# Side-chain swaps in a minibinder against a DUF3168 protein

The starting design is a helical minibinder of 67 residues that lays its second helix across the strands of its target, a DUF3168 domain-containing protein from Bacillota. Its first and third helices reach the neighbouring loops.

Target sequence: MSPEQKVFTRLRRLCVNLFGADSVYDYLPPADVSYPFVFIGEQFAQTYREHKDGRNKDTQTTIHVWHNDYKKRGELSSMIHQIEDAIAKEFGVNGENYSSQIIVDNTTSVALMHGIIEPNIKI

Starting binder: QLEFFELADDNPPLYPAAQTIYYEARRRGSRRMAERGFERLLEAAERKGYAEEARELVEALRERLSQ

Predicted structure:
Amino acid sequence: MSPEQKVFTRLRRLCVNLFGADSVYDYLPPADVSYPFVFIGEQFAQTYREHKDGRNKDTQTTIHVWHNDYKKRGELSSMIHQIEDAIAKEFGVNGENYSSQIIVDNTTSVALMHGIIEPNIKI
Amino acid sequence: QLEFFELADDNPPLYPAAQTIYYEARRRGSRRMAERGFERLLEAAERKGYAEEARELVEALRERLSQ
Repeated sequence: MSPEQKVFTRLRRLCVNLFGADSVYDYLPPADVSYPFVFIGEQFAQTYREHKDGRNKDTQTTIHVWHNDYKKRGELSSMIHQIEDAIAKEFGVNGENYSSQIIVDNTTSVALMHGIIEPNIKI
Repeated sequence: QLEFFELADDNPPLYPAAQTIYYEARRRGSRRMAERGFERLLEAAERKGYAEEARELVEALRERLSQ
């Protein structure tokens, strides 16, 4: 298993430990899935080469959280903070660089909230 | 605002999944990643009986990426 795949596996495990396996998906969830849910896929993993000497690499697997109740923005924000804290504990100094945001998506008939966490993990 | 998103009401997770792939591809500027993600989404949707809905959504998102 490559270092990049190991990071993805660890990130997915952190999300499962926090929210349960029924809340974390790496493929299309069932039609009756409960919100909120976490979407994290191996296909979203990307490794960036740090060039100069090639010793250090960064990998990023973006983590997505979807919620369908705008009155529960605090719940979504709490999930993001829990994920960020878990990453920091798991990876230490190699996982302290991350960003996150919440986007309100009004495309569908029900307004959705889209949480996005972009961890940059040094390997 | 796009009429094809009415399908999301019948299969609520389909739009989040497709939009996630779109977001990742746009953020990284990678058409190849988009196509890989969309192909996997279409395969999963076919196995679950939502191939038509997924195809319509993916085609719309492909067009948005080309702009």

All structures and binding effects here are computed predictions, not experimental measurements. Each mutant is built on the baseline, the best design so far, and compared with it.

## P16M and G37Q

What happens when the binder takes methionine in helix 2 and glutamine in helix 3?

Predicted affinity increases, and both swaps enter the baseline. Met16 keeps proline's contacts with target Phe37, Trp66 and Leu112 and adds Tyr35, while Gln37 reaches target Gln43 where glycine had no steady partner. Flexible methionine plausibly suits this aromatic patch, but either swap could be responsible.

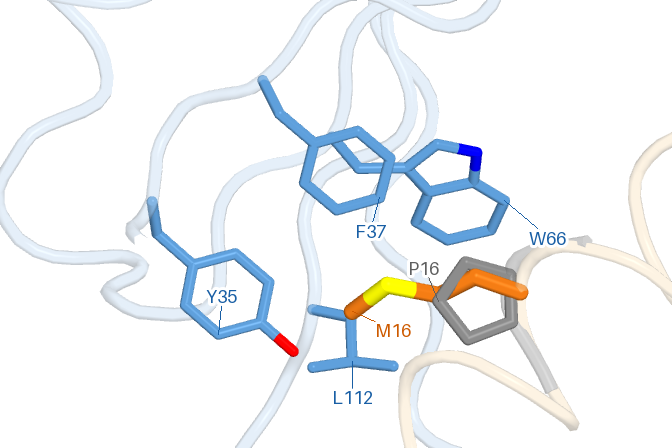
P16M beside target Tyr35, Phe37, Trp66 and Leu112, with the old side chain gray, the new one orange and target residues blue. The close-ups each come from a single predicted structure, whose polar contacts are dashed; the text goes by what most predictions agree on, which may be fewer bonds.

## Y15V, T20S and K48Q

How does the binder fare with two smaller residues in helix 2 and a neutral one at position 48?

Predicted binding is far weaker, and the mutant cannot be placed reliably. In the baseline, Tyr15 hydrogen-bonds to target Asp105 and Thr107, Thr20 bonds to target Trp66, and Lys48 rests against target Leu28. Valine cannot make tyrosine's bonds, which is one possible cause.

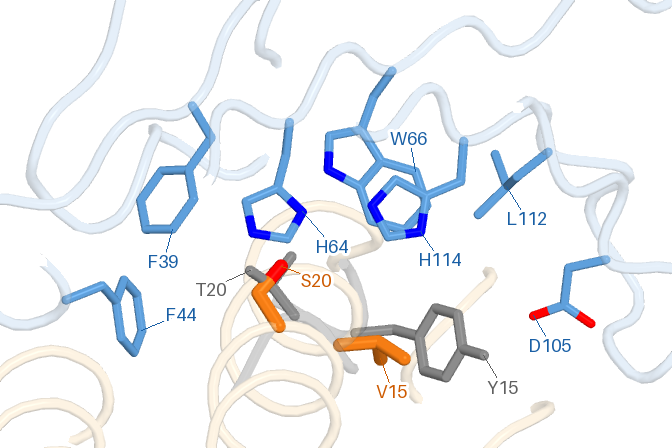
T20S and Y15V with target residues including His64, Trp66, Asp105 and Leu112.

## D9L, T20H, R27H and R40N

What follows from replacing three charged binder residues and putting histidine at position 20?

The set is predicted to be severely damaging, leaving no trustworthy arrangement to inspect. It removes the side chains that hydrogen-bond to target Ser109 (Asp9), pair with target Glu118 (Arg27) and lie against target Tyr27 (Arg40). Histidine may also crowd the aromatic site that Thr20 occupies.

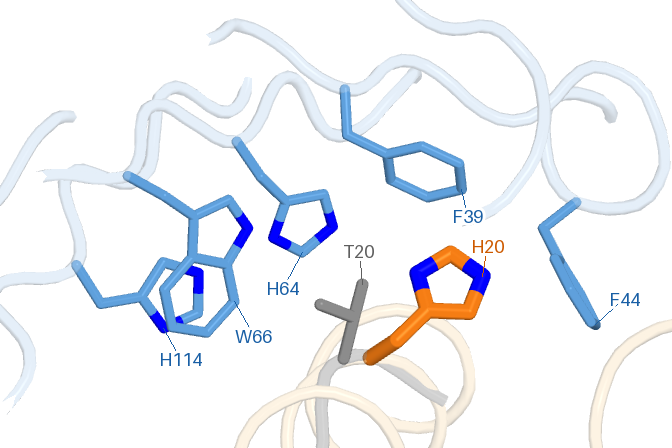
T20H among target Phe39, Phe44, His64, Trp66 and His114.

## F5D, D9R, T20S and E46R

How does serine at position 20 do alongside rearranged charges in helices 1 and 3?

This mutant comes out ahead in the prediction, and all four swaps carry forward. Ser20 keeps the hydrogen bond to target Trp66 but loses contact with Phe44. Asp5 trades phenylalanine's contact with target Thr107 for Thr108 and a bond to the Ser109 backbone. Arg9 only grazes the loop that aspartate bonded to, and position 46 still has no steady partner. No single swap can take the credit.

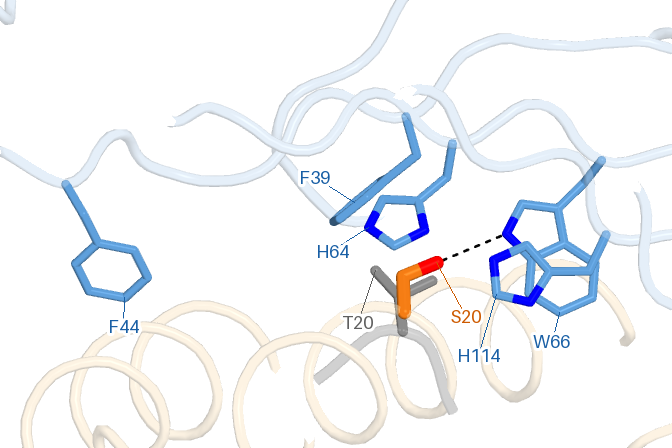
T20S with target Phe39, Phe44, His64, Trp66 and His114.

## Y15H, M16Y and R36N

What do new aromatic residues at binder positions 15 and 16 do, together with asparagine at 36?

Predicted affinity decreases sharply, and no dependable binding geometry emerges. Histidine may be too short to reproduce the bond from Tyr15 to target Asp105, and tyrosine may fit poorly where Met16 nestles against target Phe37 and Trp66. Asparagine also lacks the charge that pairs Arg36 with target Glu42.

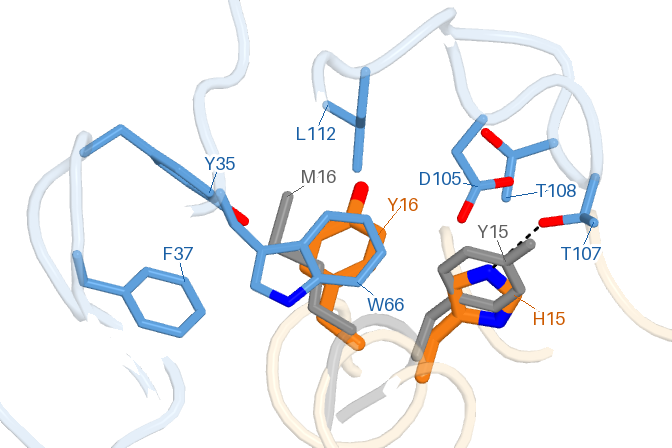
M16Y and Y15H near target Tyr35, Phe37, Trp66, Asp105 and Leu112.

## K48Q

What does glutamine at position 48 of helix 3 do on its own?

The swap is predicted to be advantageous and joins the baseline. Like lysine, Gln48 touches target Leu28, and it adds a hydrogen bond to the Pro29 backbone, a natural partner for a neutral amide. With T20S also accepted, Y15V becomes the likeliest cause of the earlier setback involving all three, although the background has changed.

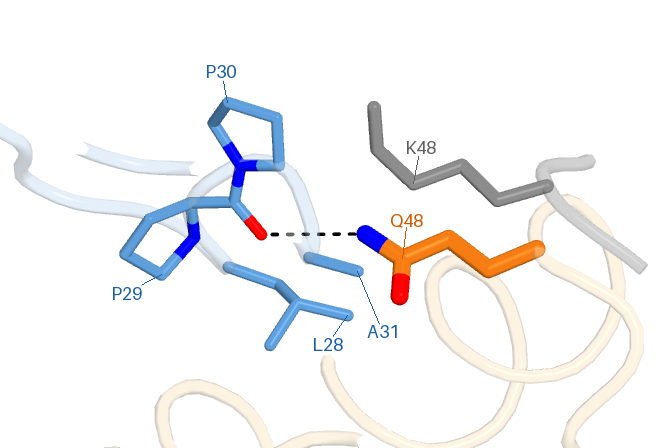
K48Q beside target Leu28, Pro29, Pro30 and Ala31.

## Y23L

How does leucine compare with tyrosine at position 23 of helix 2?

It scores below the baseline. Tyr23 lies against target Thr62, Ile116 and Glu118 and hydrogen-bonds to Gln101 and Glu118, whereas leucine keeps only Ile116. This partly polar stretch of sheet appears to favor tyrosine's reach and hydroxyl group.

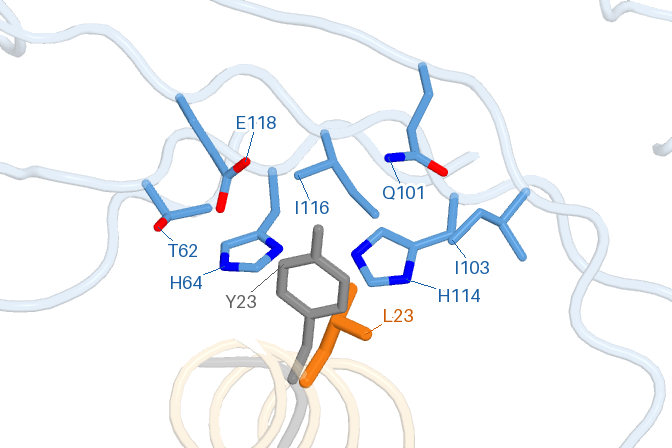
Y23L facing target residues including Thr62, Gln101, Ile116 and Glu118.

## P13D, Y23M, M33Q and Q48I

What is the effect of changing polarity at four interface positions in helices 2 and 3?

The mutant comes out far behind in the prediction, with its placement uncertain. Asp13 puts a charge where proline meets the nonpolar target residues Pro29, Ala31 and Val33. Met23 and Ile48 give up hydrogen-bonding groups, and Gln33 replaces a methionine lying against target Phe44. Any of these could contribute.

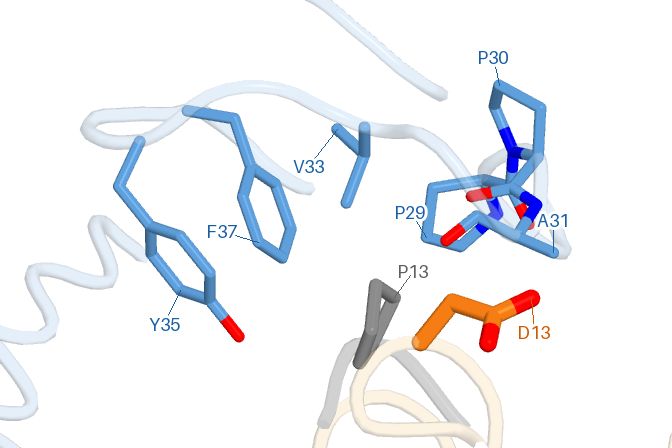
P13D with target Pro29, Pro30, Ala31, Val33, Tyr35 and Phe37.

## F4L, A17V and A44G

What if binder position 17 grows while positions 4 and 44 shrink?

Predicted binding is stronger, making this the new baseline. Val17 keeps alanine's contact with target Phe39 and also reaches Leu28, which the binder's Gly44 now only brushes. Leu4 sits against target Thr108 more fully than phenylalanine did. Better hydrophobic filling is a reasonable explanation, though the swaps are not tested separately.

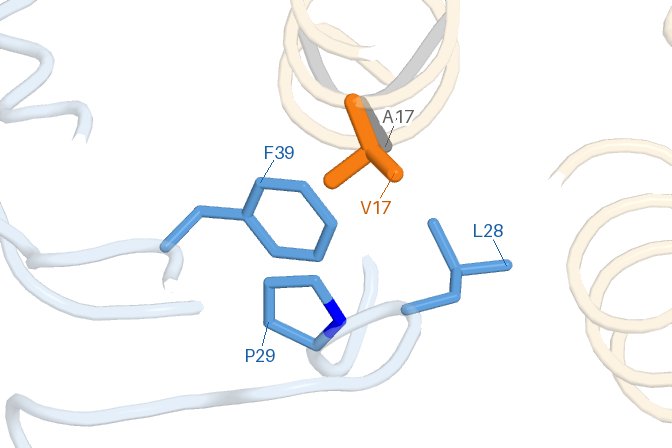
A17V next to target Leu28, Pro29 and Phe39.

## P13A and E24D

Does trimming two side chains in helix 2 matter?

The pair is predicted to be tolerated, with no clear gain, so the baseline stays. Ala13 loses target Ala31 and Val33 but keeps Pro29 and Phe37 and gains a backbone hydrogen bond with Tyr35. Asp24 packs less than glutamate yet bonds to target Thr62 as well as His64. The gains and losses may cancel.

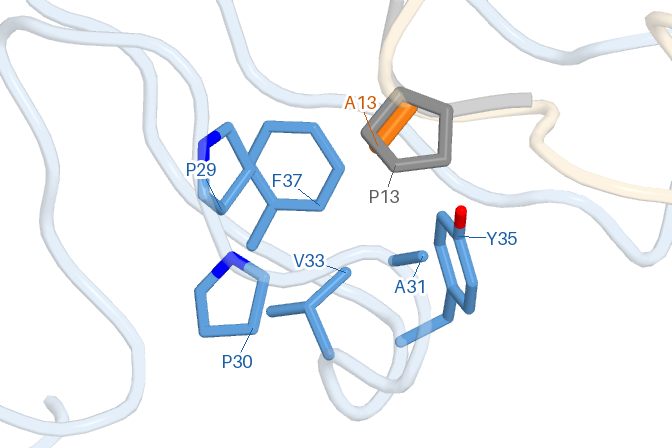
P13A beside target residues including Pro29, Ala31, Val33, Tyr35 and Phe37.

## S20A, R36K and R40H

How does the binder respond to alanine at position 20 and replacements for two arginines in helix 3?

It scores far below the baseline. Ala20 still touches target Phe39 and His64 but lacks serine's hydrogen bonds to His64 and Trp66. Lys36 and His40 make no steady contact, so the salt bridges to target Glu42 and a bond to the Asp26 backbone disappear. These polar losses probably explain the drop, in unknown proportions.

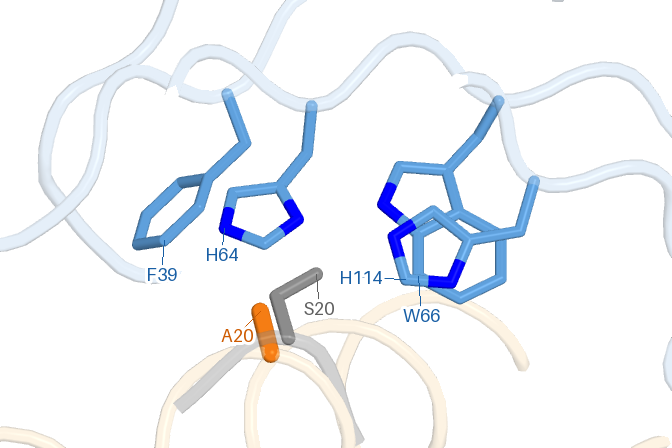
S20A among target Phe39, His64, Trp66 and His114.

## L41W

What does tryptophan do in place of Leu41 in helix 3?

Predicted affinity decreases. Leucine rests against target Leu28, whereas the larger ring makes only glancing contact. Elsewhere, the binder's Tyr15 loses its bond to target Thr107 and several packing contacts shift, suggesting that the bulk disturbs how the binder sits.

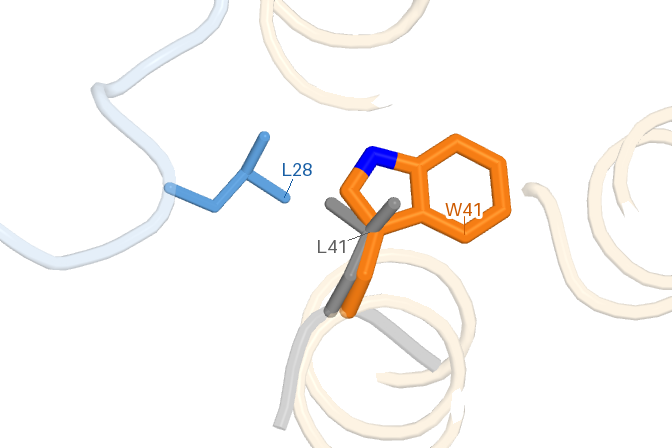
L41W with target Leu28.

## V17I and R28L

What comes of making helix 2 more hydrophobic at positions 17 and 28?

The combination is predicted to be damaging. Ile17 exchanges target Leu28 for Pro29 and Trp66 while keeping Phe39. Leu28 of the binder retains target Phe44 but loses arginine's contacts with Gln60 and Glu118 and its bond to the Pro119 backbone. The lost polar reach is a plausible cause, though isoleucine may contribute.

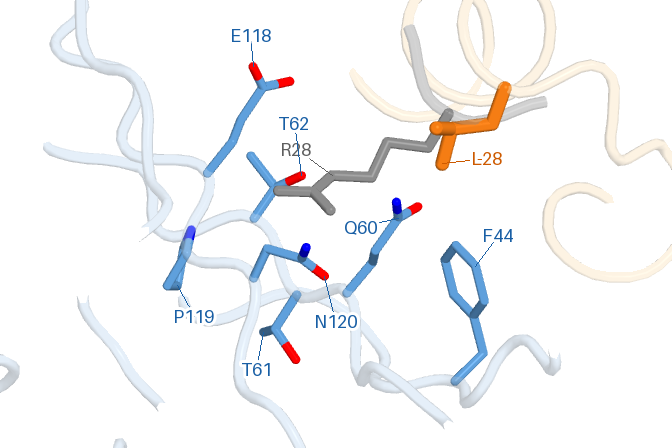
R28L near target residues including Phe44, Gln60, Glu118 and Pro119.

## Q19M and M33L

How do methionine at binder position 19 and leucine at 33 affect the prediction?

Predicted affinity is essentially unchanged, and neither swap is kept. Met19 lies against target Trp66 as glutamine does. In helix 3, Leu33 holds on to target Phe44 while losing Glu42. Preserving the aromatic contacts may be enough at these positions.

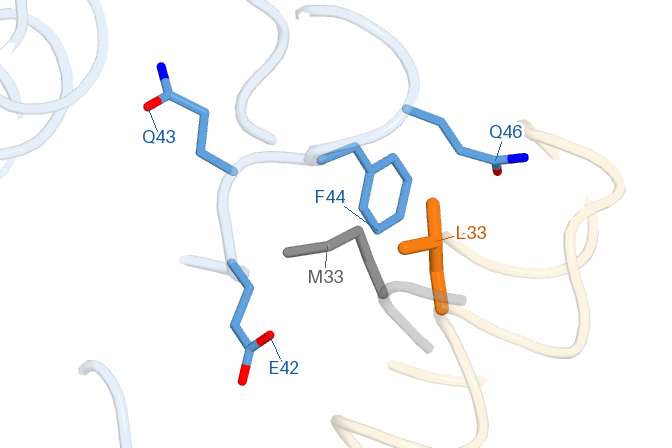
M33L with target Glu42, Gln43, Phe44 and Gln46.

## A18G, M33L and S66D

What if M33L comes with glycine in helix 2 and aspartate in helix 4?

The mutant scores about level with the baseline, which stays in place. Binder positions 18 and 66 have no steady target contact before or after, which may explain the tolerance. Leu33 again keeps target Phe44 and gives up Glu42.

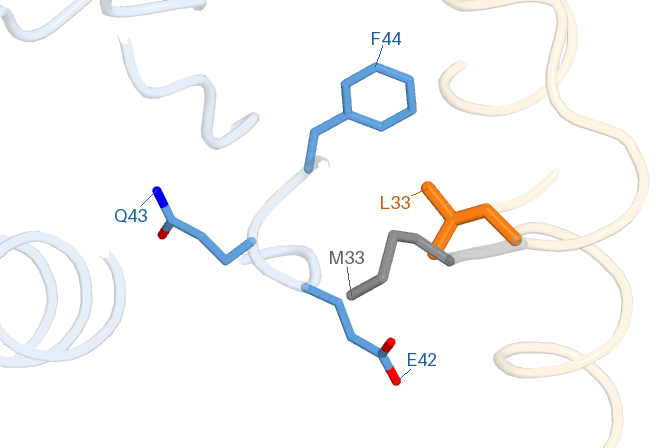
M33L beside target Glu42, Gln43 and Phe44.

## V17I, S20M, E24G and Q37I

How does the binder do with larger residues at 17 and 20, glycine at 24 and isoleucine at 37?

Predicted binding is much weaker. Ile17 adds target Pro29 and Met20 reaches target His114, but serine's bonds to His64 and Trp66 are gone. Gly24 gives up target Thr62 and His64, and Ile37 loses the bond to the target's Glu42 backbone. The added nonpolar contact apparently cannot make up for these losses.

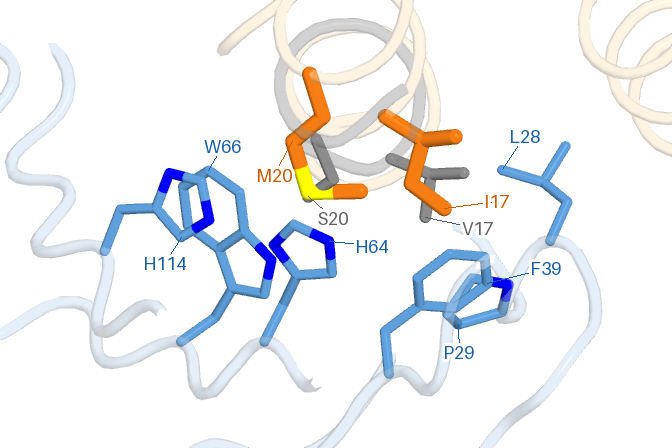
S20M and V17I with target Leu28, Pro29, Phe39, His64, Trp66 and His114.

## Q1P, Q19M and M33L

What happens when proline at the binder's N-terminus accompanies Q19M and M33L?

The trio is predicted to be tolerated, without displacing the baseline. Pro1 loses glutamine's bond to the target's Thr107 backbone, while Met19 and Leu33 behave as before. That terminal bond seems to add little, perhaps because chain ends tend to be mobile.

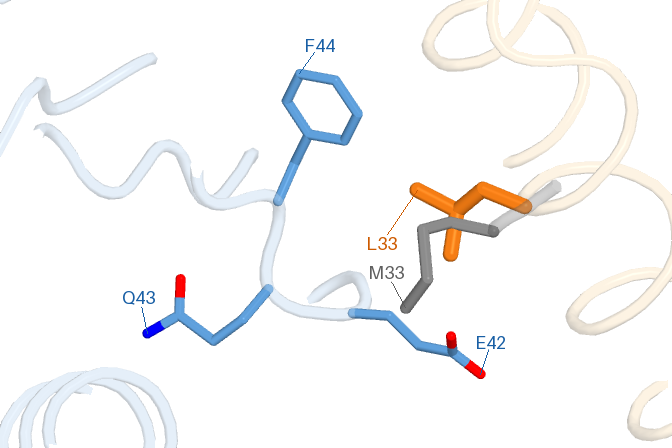
M33L near target Glu42, Gln43 and Phe44.

## D10N

Does removing the charge at position 10 of helix 1 make a difference?

The mutant comes out about even in the prediction and is not carried forward. Aspartate and asparagine both merely skim target Ala31, so the charge probably has little to act on.

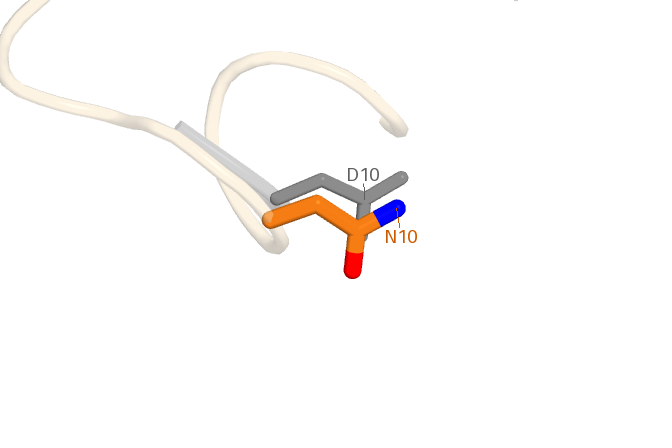
D10N, with no target residue close enough to be drawn.

## The resulting design

The best design is the baseline established by F4L, A17V and A44G, which also carries P16M, G37Q, F5D, D9R, T20S, E46R and K48Q. Its predicted binding is far stronger than that of the start, and its interface is modelled with confidence.

Final binder: QLELDELARDNPPLYMVAQSIYYEARRRGSRRMAERQFERLLEGARRQGYAEEARELVEALRERLSQ

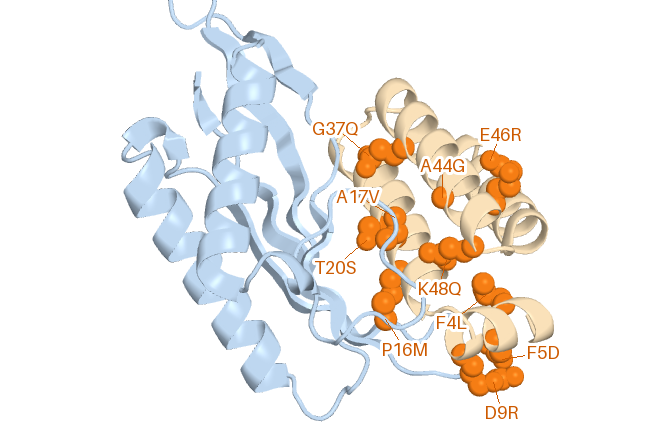
The whole final complex, with the target pale blue, the binder pale orange and side chains that differ from the start as orange spheres.

## What this target wants from a binder

The predictions favor a helix 2 that combines hydrophobic packing with well-placed hydrogen bonds. Nonpolar Met16 and Val17 cover the target surface around Leu28, Phe37, Phe39 and Trp66. Position 20 appears to need a small hydroxyl-bearing side chain beside target His64 and Trp66. Tyrosine is favored at 23, facing target Gln101, and probably at 15, facing target Asp105. An acid at 24 and arginines at 27 and 28 serve the polar part of the sheet.

In helix 3, the favored design directs Arg36, Gln37 and Arg40 toward target Glu42, and Leu41 and Gln48 toward the target's Leu28 loop. Single swaps support the choices at binder positions 23, 41 and 48, while the others are inferred from combinations. Positions 1, 10, 18, 19, 33 and 66 show some latitude.

The predictions argue against trading the main hydrogen bonds and salt bridges for nonpolar contact, and against tryptophan at 41. Less certainly, they also disfavor a bulky or nonpolar residue at 20 and a negative charge at 13.